Designing a nanobody against a Mycolicibacterium PASTA domain protein

The target is a PASTA domain-containing protein from an unclassified Mycolicibacterium, and the sequence shown may be one domain of it.

Target: MKFCAPFAASVLMAGGLLFAGPATAAGDDATETWTMPDVTGKTLAQAQSAIAGLSDDVTFRTVSTDMTGYARPQLSAPSWTVCATAPRPGGTITAKTTVIFGVVRLHSEPC

Starting nanobody: QVQLVESGGGLVQPGGSLRLSCVDSRSDFGLVVYNWYRQAPGKERELVAALLDDGSTFYADSVKGRFTISRDNAKNTVYLQMRDLKPEDTAVYYCNLFDVGLGRYSPWGQGTQVTVSS

Structure prediction before any mutation:
Amino acid sequence: MKFCAPFAASVLMAGGLLFAGPATAAGDDATETWTMPDVTGKTLAQAQSAIAGLSDDVTFRTVSTDMTGYARPQLSAPSWTVCATAPRPGGTITAKTTVIFGVVRLHSEPC
Amino acid sequence: QVQLVESGGGLVQPGGSLRLSCVDSRSDFGLVVYNWYRQAPGKERELVAALLDDGSTFYADSVKGRFTISRDNAKNTVYLQMRDLKPEDTAVYYCNLFDVGLGRYSPWGQGTQVTVSS
């Protein structure tokens, strides 16, 4: 007696069971994703490098913003601490995602 | 110099909602970051939310899930939709923008007062 497990639910063809061969890859042209690393507490320079290191092929857009009301441009990335990110750590990044760092001044300003 | 104009504040009970408006009369929508800040009595001004040109958003942890920043391009207006308001949200709210190309923040406006009290 052979165990026959009808695991039909695992037919992972893109969007359906329409196996016509080539339609799967083209249809999904899968949006490649990456996982947002936890860069909280790192310098802005380290955070930017961590994002750049996610892919050799994709250049991710990153933006930083001063979380304090002093509203200062980040002219020297090593001088800022990352306190918060969007996406949050563990969140999903695609090639179209803009990664946002909320920052304060390194050494002088707490998160 | 660009100065954004805030409105829509008021007195609301805890759990209530308000929508703040920030009018940007510029026609240049290049690389900018729109920001909402707030200043509670006796506290420093702090970032609440940011909106990028591509629709990406950032929120302070204290407001995440309750506040939504958005923009209506037809009206040149950025909104802060506030829900489930709490007494600690009481503050003067300010909008500004950061012009990425120029590396400058716009000057502060007068702000709009939000008061959350029973």

The site spans the target's strand segments Val63 to Asp66, Ala84 to Ala86 and Ile100 to Gly102, with loop residues Arg61, Met67 to Leu75, Arg88 and Thr98. Numbering is sequential along each chain and follows no antibody scheme. All structures and binding outcomes here are computed, not measured.

Each variant is built from, and compared with, the baseline, meaning the best design so far. Substitutions are always in the binder and are carried forward only where stated.

1. Q: In CDR2, Leu52 touches target Val63, Thr98 and Ile100. In CDR3, Tyr105 hydrogen-bonds to the target's Asp66 backbone and lies against Ala71, Arg72 and Pro73. What follows from leucine 52 to valine with tyrosine 105 to tryptophan?
A: The pair is expected to reduce affinity. Val52 loses target Val63, and Trp105 holds only target Ala71, bonding to its backbone. Binder Phe98 leaves target Pro73, though binder Asn35 gains a bond to target Thr65. Valine may be too short, or tryptophan too bulky for the loop.

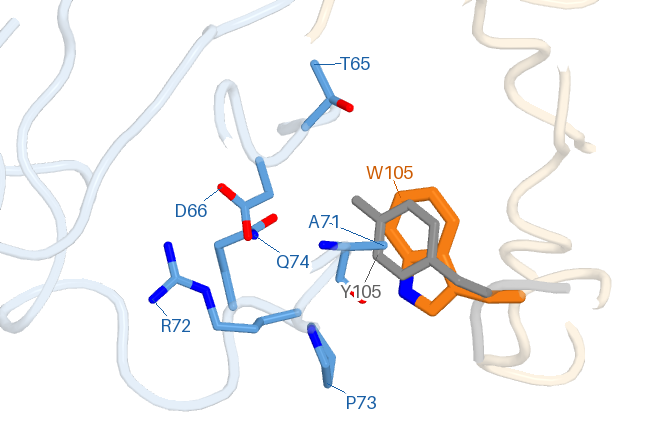
Tyrosine 105 to tryptophan beside target Asp66, Ala71 and Pro73, with the old side chain gray, the new one orange and target residues blue. Here and below, any dashes link polar atoms that lie close in one sampled model; only those that persist from model to model count as bonds in the text.

2. Q: Binder Phe58 covers target Met67, Ala84, Thr85, Ala86, Ile100 and Gly102. How does phenylalanine 58 to isoleucine fare alongside tyrosine 105 to glutamate, at the target's Ala71 to Pro73 loop?
A: This is a far poorer predicted binder, with no reliable bound structure. Placing a carboxylate where a ring lay is plausibly costly, but the two effects cannot be separated.

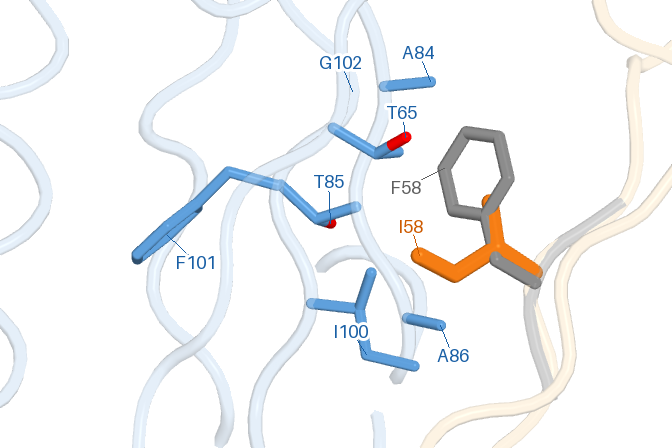
Phenylalanine 58 to isoleucine, overlaid on the baseline pose near target Ala84, Ala86 and Ile100.

3. Q: Binder Ser56 grazes target Thr98 and Ile100, while Tyr105 reaches target Asp66. What about serine 56 to tyrosine with tyrosine 105 to glutamine?
A: The combination is predicted to be very harmful, and its placement is uncertain. Glutamine can hydrogen-bond but has no flat ring, which may matter against this loop.

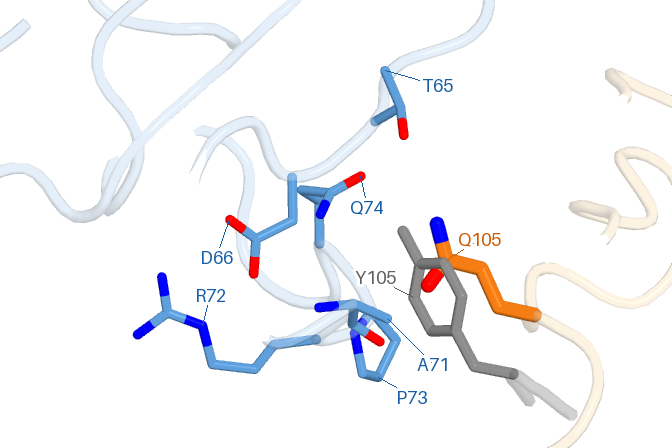
Tyrosine 105 to glutamine, with target Asp66, Ala71 and Pro73.

4. Q: Binder Ser56 and Phe58 both border target Ile100. What comes of serine 56 to methionine with phenylalanine 58 to isoleucine?
A: Affinity is expected to fall. Met56 reaches target Ala86, Pro87 and Thr97, while Ile58 keeps only target Thr85, Ala86 and Ile100. Binder Asp54 loses its links to target Arg61 and Thr98, and binder Val100 replaces Leu52 against target Val63. The new packing seems to unsettle the rest of CDR2.

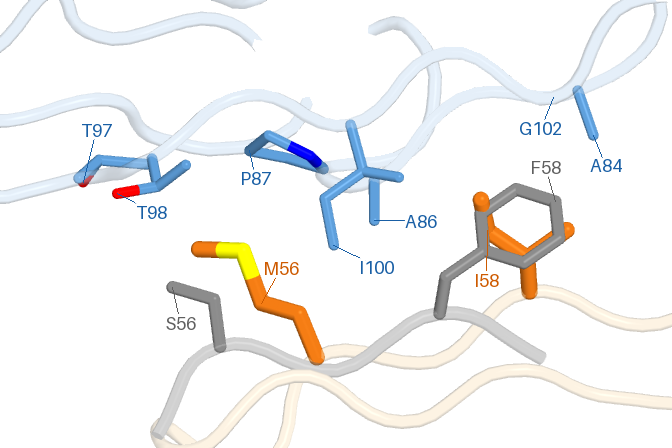
Phenylalanine 58 to isoleucine and serine 56 to methionine, among target Ala86, Pro87, Thr97 and Ile100.

5. Q: Binder Phe58 rests on the target's strands, and binder Phe98 on target Pro73. What do phenylalanine 58 to proline and phenylalanine 98 to serine do?
A: They are expected to reduce affinity sharply. No dependable complex emerges. Proline removes a backbone hydrogen-bond donor and could distort the binder's own strand.

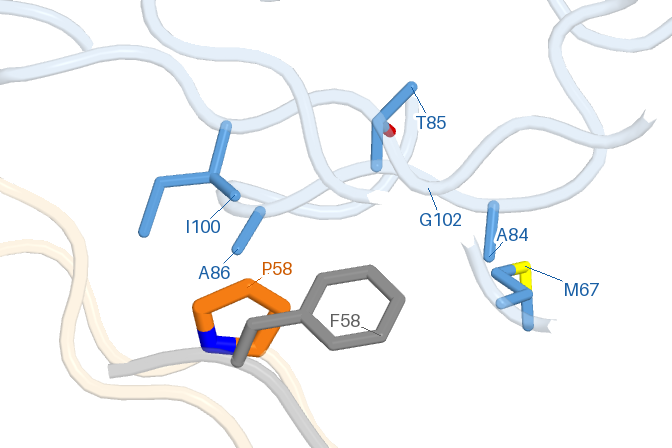
Phenylalanine 58 to proline, superimposed on the baseline pose by target Met67, Ala86 and Ile100.

6. Q: Consider phenylalanine 58 to methionine, facing target Ala84 to Ala86, with tyrosine 105 to methionine, facing target Ala71 to Pro73. How does this compare?
A: It is a much poorer predicted binder and cannot be placed with confidence. Both new side chains are hydrophobic but flexible, so hydrophobicity alone is probably insufficient at one position or both.

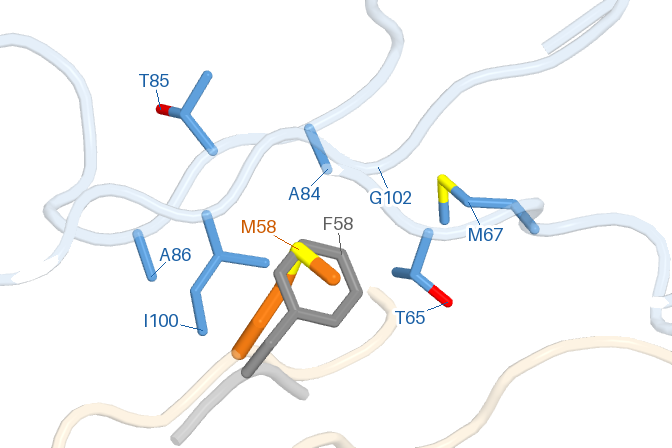
Phenylalanine 58 to methionine, facing target Met67, Ala84 and Ile100.

7. Q: In CDR1, Leu31 brushes target Arg61, while binder Tyr105 bonds to target Asp66. What is the effect of leucine 31 to methionine with tyrosine 105 to phenylalanine?
A: It is predicted to be harmful. Met31 settles against target Arg61, but Phe105 retains only target Ala71. The missing hydroxyl may both supply the hydrogen bond and position the ring, although this variant does not isolate it.

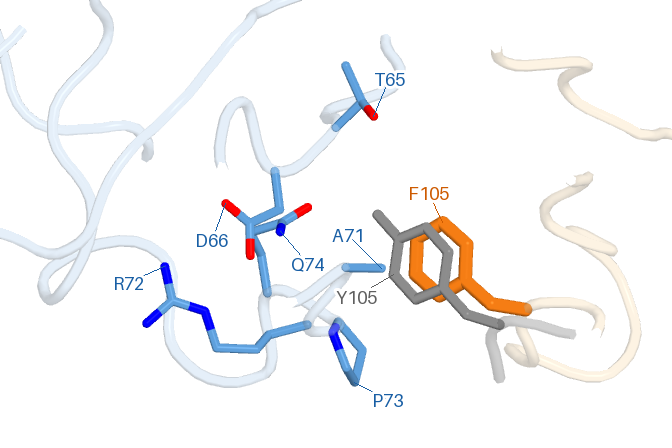
Tyrosine 105 to phenylalanine, near target Asp66, Ala71 and Arg72.

8. Q: Binder Ser56 lightly meets target Thr98 and Ile100, as binder Asn96 does target Ala71. What happens with serine 56 to phenylalanine and asparagine 96 to serine?
A: A large loss of affinity is expected. With no trustworthy bound arrangement, contacts cannot explain it. Crowding at position 56 is one possibility.

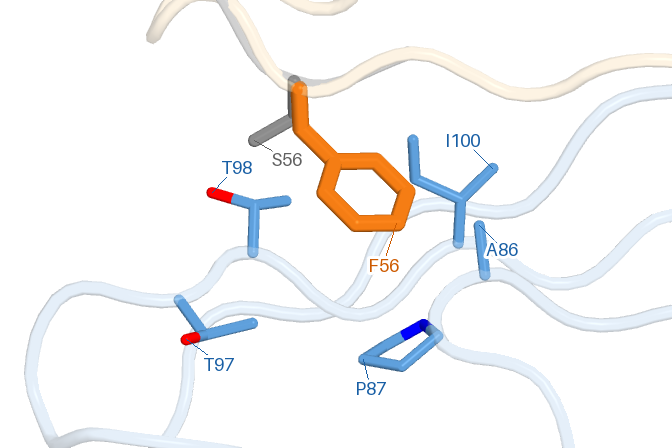
Serine 56 to phenylalanine, laid over the baseline pose beside target Ala86, Thr98 and Ile100.

9. Q: How does serine 56 to proline, at the edge of target Thr98, combine with tyrosine 105 to leucine, beside target Asp66?
A: Together they are predicted to be very harmful, leaving the binding geometry unresolved. Leucine's side chain cannot hydrogen-bond, and proline may strain CDR2.

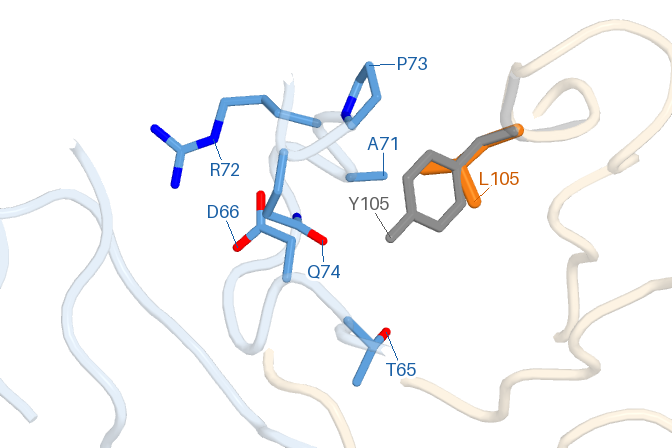
Tyrosine 105 to leucine, overlaid on the baseline pose with target Asp66, Ala71 and Pro73.

10. Q: Binder Asp54 forms a salt bridge with target Arg61 and a hydrogen bond with target Thr98, and Phe58 covers the patch around target Ala86. What of aspartate 54 to asparagine with phenylalanine 58 to tyrosine?
A: The result is a far poorer predicted binder, without a convincing docked position. The added hydroxyl may sit badly on a largely nonpolar patch, though the lost charge could contribute.

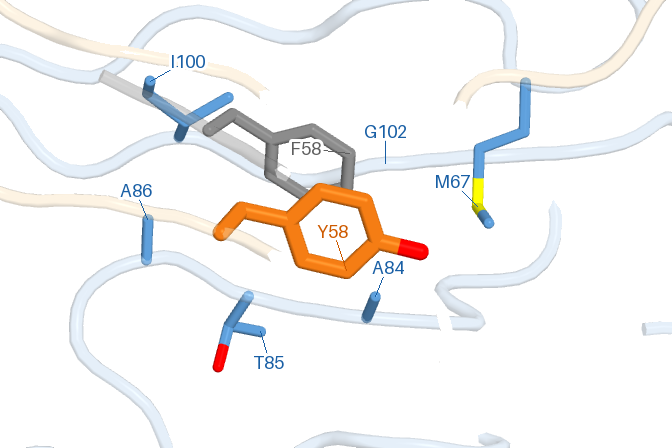
Phenylalanine 58 to tyrosine, with target Ala84, Ala86 and Ile100.

11. Q: Binder Asp54 engages target Arg61 and Thr98, and binder Phe98 meets target Pro73. How do aspartate 54 to glutamate and phenylalanine 98 to glycine perform?
A: They are expected to reduce affinity. Glu54 keeps both interactions, whereas Gly98 makes no lasting contact. Binder Tyr105 loses its bond to target Asp66, though binder Asn35 gains one to target Thr65. Glycine may leave CDR3 less well supported.

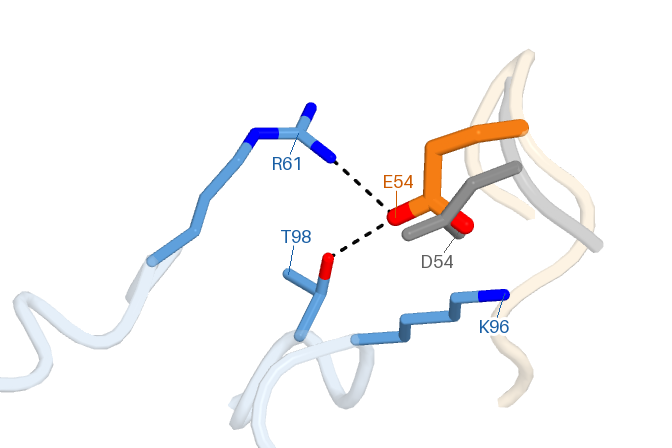
Aspartate 54 to glutamate, beside target Arg61, Lys96 and Thr98.

12. Q: What results from serine 56 to tyrosine, bordering target Ile100, with tyrosine 105 to leucine, on the target's Ala71 to Pro73 loop?
A: Predicted affinity drops steeply, and no reliable complex is found. Each substitution has appeared with another partner and a similar result, so either bulk at 56 or the loss of tyrosine could be responsible.

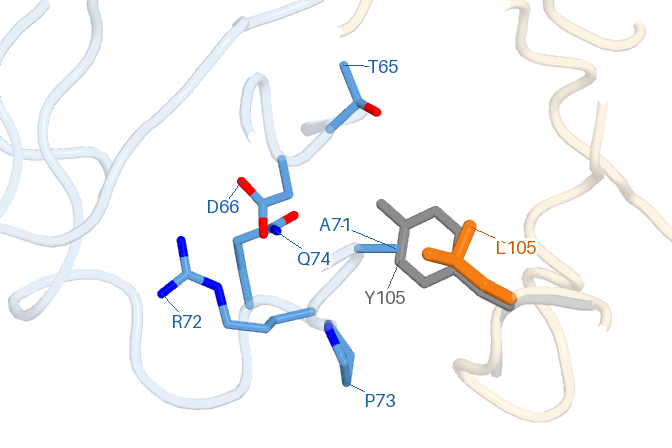
Tyrosine 105 to leucine, set on the baseline pose near target Thr65, Asp66 and Arg72.

13. Q: Binder Val33 only skims target Val63, while Phe58 spans target Met67 and the neighbouring strands. What do valine 33 to isoleucine and phenylalanine 58 to leucine give?
A: They give a better predicted binder, and both enter the baseline. Ile33 presses against target Val63. Leu58 keeps target Ala84, Thr85, Ala86 and Ile100 while releasing Met67 and Gly102. Binder Asp54 adds a bond to the target's Thr98 backbone, and binder Ser56 takes over from Leu52 against target Ile100. Isoleucine's extra carbon may fill a gap, and leucine may let CDR2 settle closer.

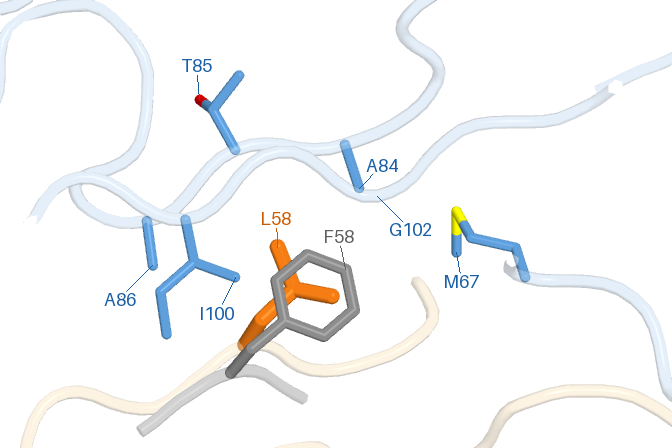
Phenylalanine 58 to leucine, among target Ala84, Thr85, Ala86 and Ile100.

14. Q: Binder Ile33 sits on target Val63, and Tyr105 now bonds to target Thr65 as well as Asp66. What follows from isoleucine 33 to leucine with tyrosine 105 to lysine?
A: The pair is predicted to be very harmful. Leu33 shifts to target Thr65, and Lys105 touches only target Ala71. Binder Leu58 and Trp108 lose target Ala86 and Gly69, respectively. Losing both of tyrosine's hydrogen bonds is a likely contributor.

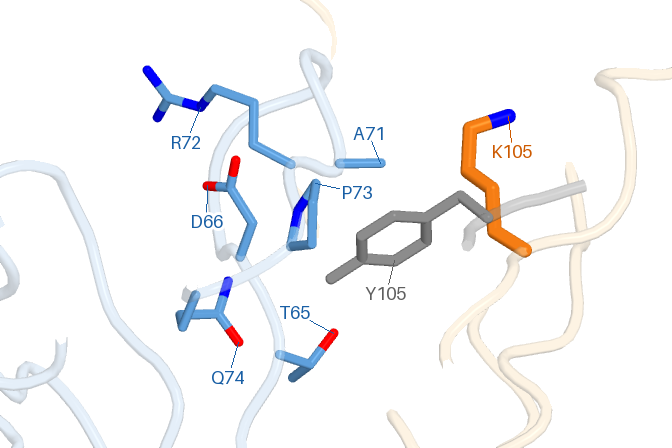
Tyrosine 105 to lysine, with target Thr65, Asp66 and Ala71.

15. Q: Binder Leu52 contacts target Val63 and Thr98, while Tyr105 links target Thr65 and Asp66 with the loop. How do leucine 52 to tyrosine and tyrosine 105 to asparagine fare?
A: They are expected to reduce affinity greatly. Tyr52 meets target Val63 and Ile100, and Asn105 bonds only to the target's Ala71 backbone. Binder Asp53 gains a salt bridge to target Arg61, but binder Ile33 loses target Val63 and binder Asp54 its bond to the target's Thr98 backbone. Asparagine is probably too short to span strand and loop.

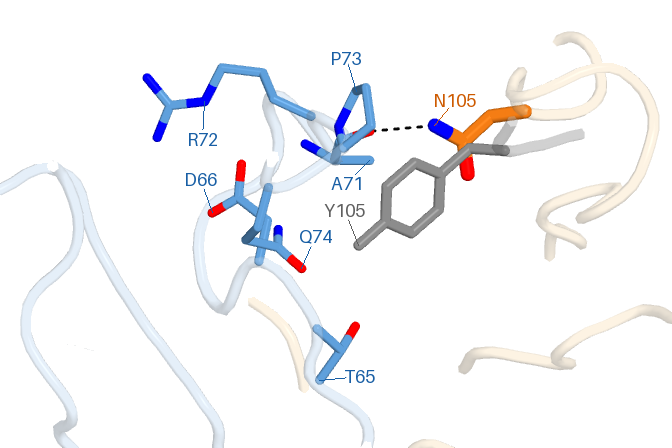
Tyrosine 105 to asparagine, near target Thr65, Asp66 and Ala71.

16. Q: Binder Asp54 bonds to the backbone and side chain of target Thr98, and Tyr105 to target Thr65 and Asp66. What about aspartate 54 to glutamate with tyrosine 105 to aspartate?
A: This is a much poorer predicted binder, with no settled orientation. A short acid at 105 would lack the ring's reach and might be repelled by target Asp66.

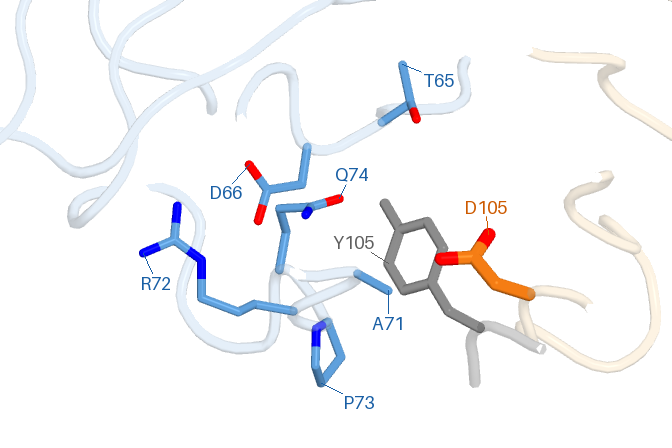
Tyrosine 105 to aspartate, beside target Thr65, Asp66 and Pro73.

17. Q: Binder Phe98 leans on target Pro73, which binder Gly103 scarcely reaches. What comes of phenylalanine 98 to lysine with glycine 103 to glutamine?
A: The pair is expected to enhance affinity greatly and joins the baseline. Lys98 hydrogen-bonds to target Gln74 and the target's Ser64 backbone. Gln103 lies against target Leu75, and binder Leu58 adds target Phe101. Lysine's long arm and amine seem suited to these polar partners, while glutamine extends the contact surface. Their shares of the gain are unknown.

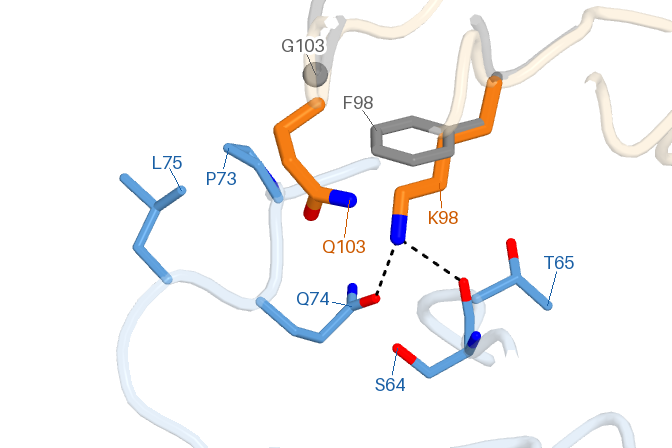
Phenylalanine 98 to lysine and glycine 103 to glutamine, with target Ser64, Pro73, Gln74 and Leu75.

18. Q: Binder Leu31 now rests against target Arg61, and Gln103 against target Leu75. What is the effect of leucine 31 to tryptophan with glutamine 103 to phenylalanine?
A: It is predicted to be harmful. Both contacts persist, Trp31 adds target Val63, and binder Asp61 forms a salt bridge with target Arg88. However, binder Ser56 loses a bond to the target's Thr98 backbone, and binder Leu58 leaves target Phe101. The larger rings may nudge CDR2 out of position.

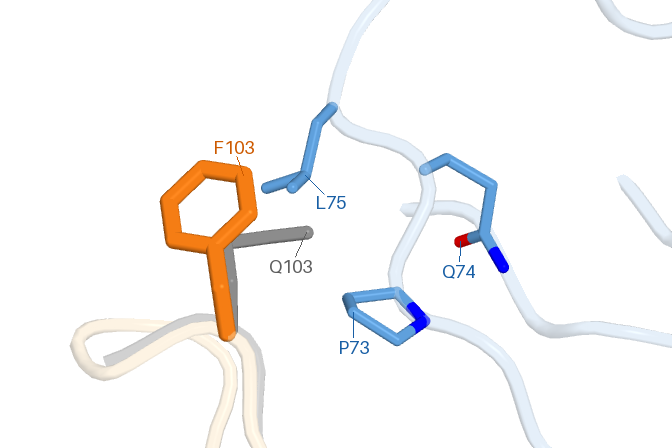
Glutamine 103 to phenylalanine, by target Pro73, Gln74 and Leu75.

19. Q: Binder Asp54 hydrogen-bonds to target Thr98, and binder Thr57 lies at the fringe of target Ala86 and Ile100. How do aspartate 54 to histidine and threonine 57 to alanine compare?
A: They are predicted to be helpful, and both are kept. His54 has no persistent target contact, and Ala57 stays peripheral. Binder Ile33 gains target Thr65, while binder Leu52 loses target Val63. These contacts do not explain the improvement.

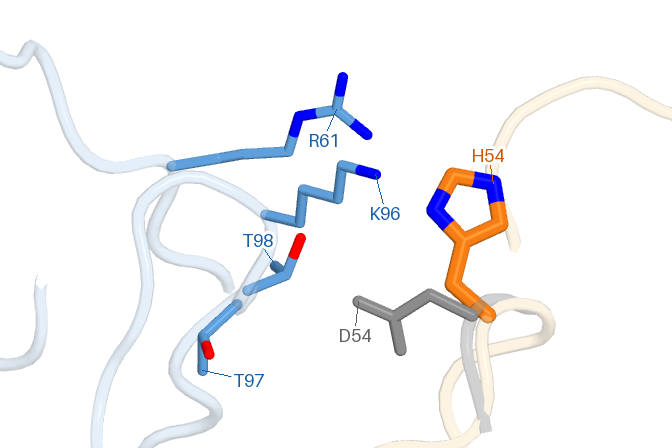
Aspartate 54 to histidine, near target Arg61, Lys96 and Thr98.

The best design overall is variant 19: QVQLVESGGGLVQPGGSLRLSCVDSRSDFGLVIYNWYRQAPGKERELVAALLDHGSALYADSVKGRFTISRDNAKNTVYLQMRDLKPEDTAVYYCNLKDVGLQRYSPWGQGTQVTVSS

It carries valine 33 to isoleucine, aspartate 54 to histidine, threonine 57 to alanine, phenylalanine 58 to leucine, phenylalanine 98 to lysine and glycine 103 to glutamine. It is a far better predicted binder than the start, and its interface is modelled with confidence.

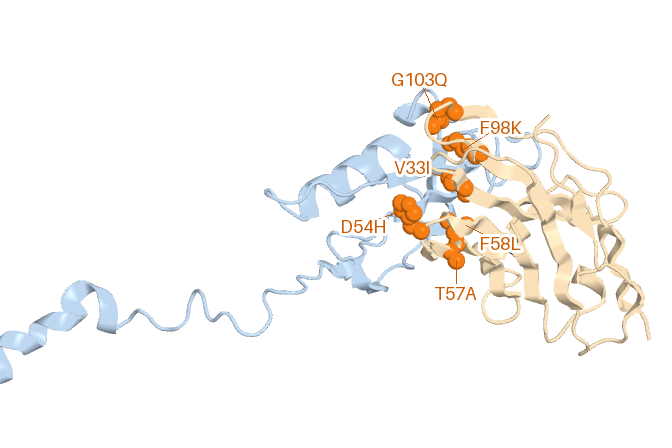
The whole final complex, with the target pale blue, the binder pale orange and side chains that differ from the start as orange spheres.

For this target, the predictions favor tyrosine at binder position 105, where it bonds to target Thr65 and Asp66 and lays its ring against the adjoining loop. Every variant replacing it is a poorer predicted binder, although each also carries a second substitution. Nearby, they favor a long hydrogen-bond donor at 98 together with glutamine at 103, reaching target Ser64, Gln74 and Leu75. On the target's strands they favor the aliphatic pair Ile33 and Leu58, and branching may matter, since variants with the opposite isomers fare worse. Binder framework residues Tyr37, Arg45, Leu47 and Trp108 hold the target's stretch from Asp66 to Ala71, partly through backbone hydrogen bonds, and alternatives there are untested.

With the same caution about paired substitutions, the predictions favor keeping binder Leu31, Leu52 and the small Ser56, while an acid at 54 is dispensable. They disfavor bulk at 56, proline at 56 or 58, very small residues at 98, and added rings that gain local contacts at the expense of others.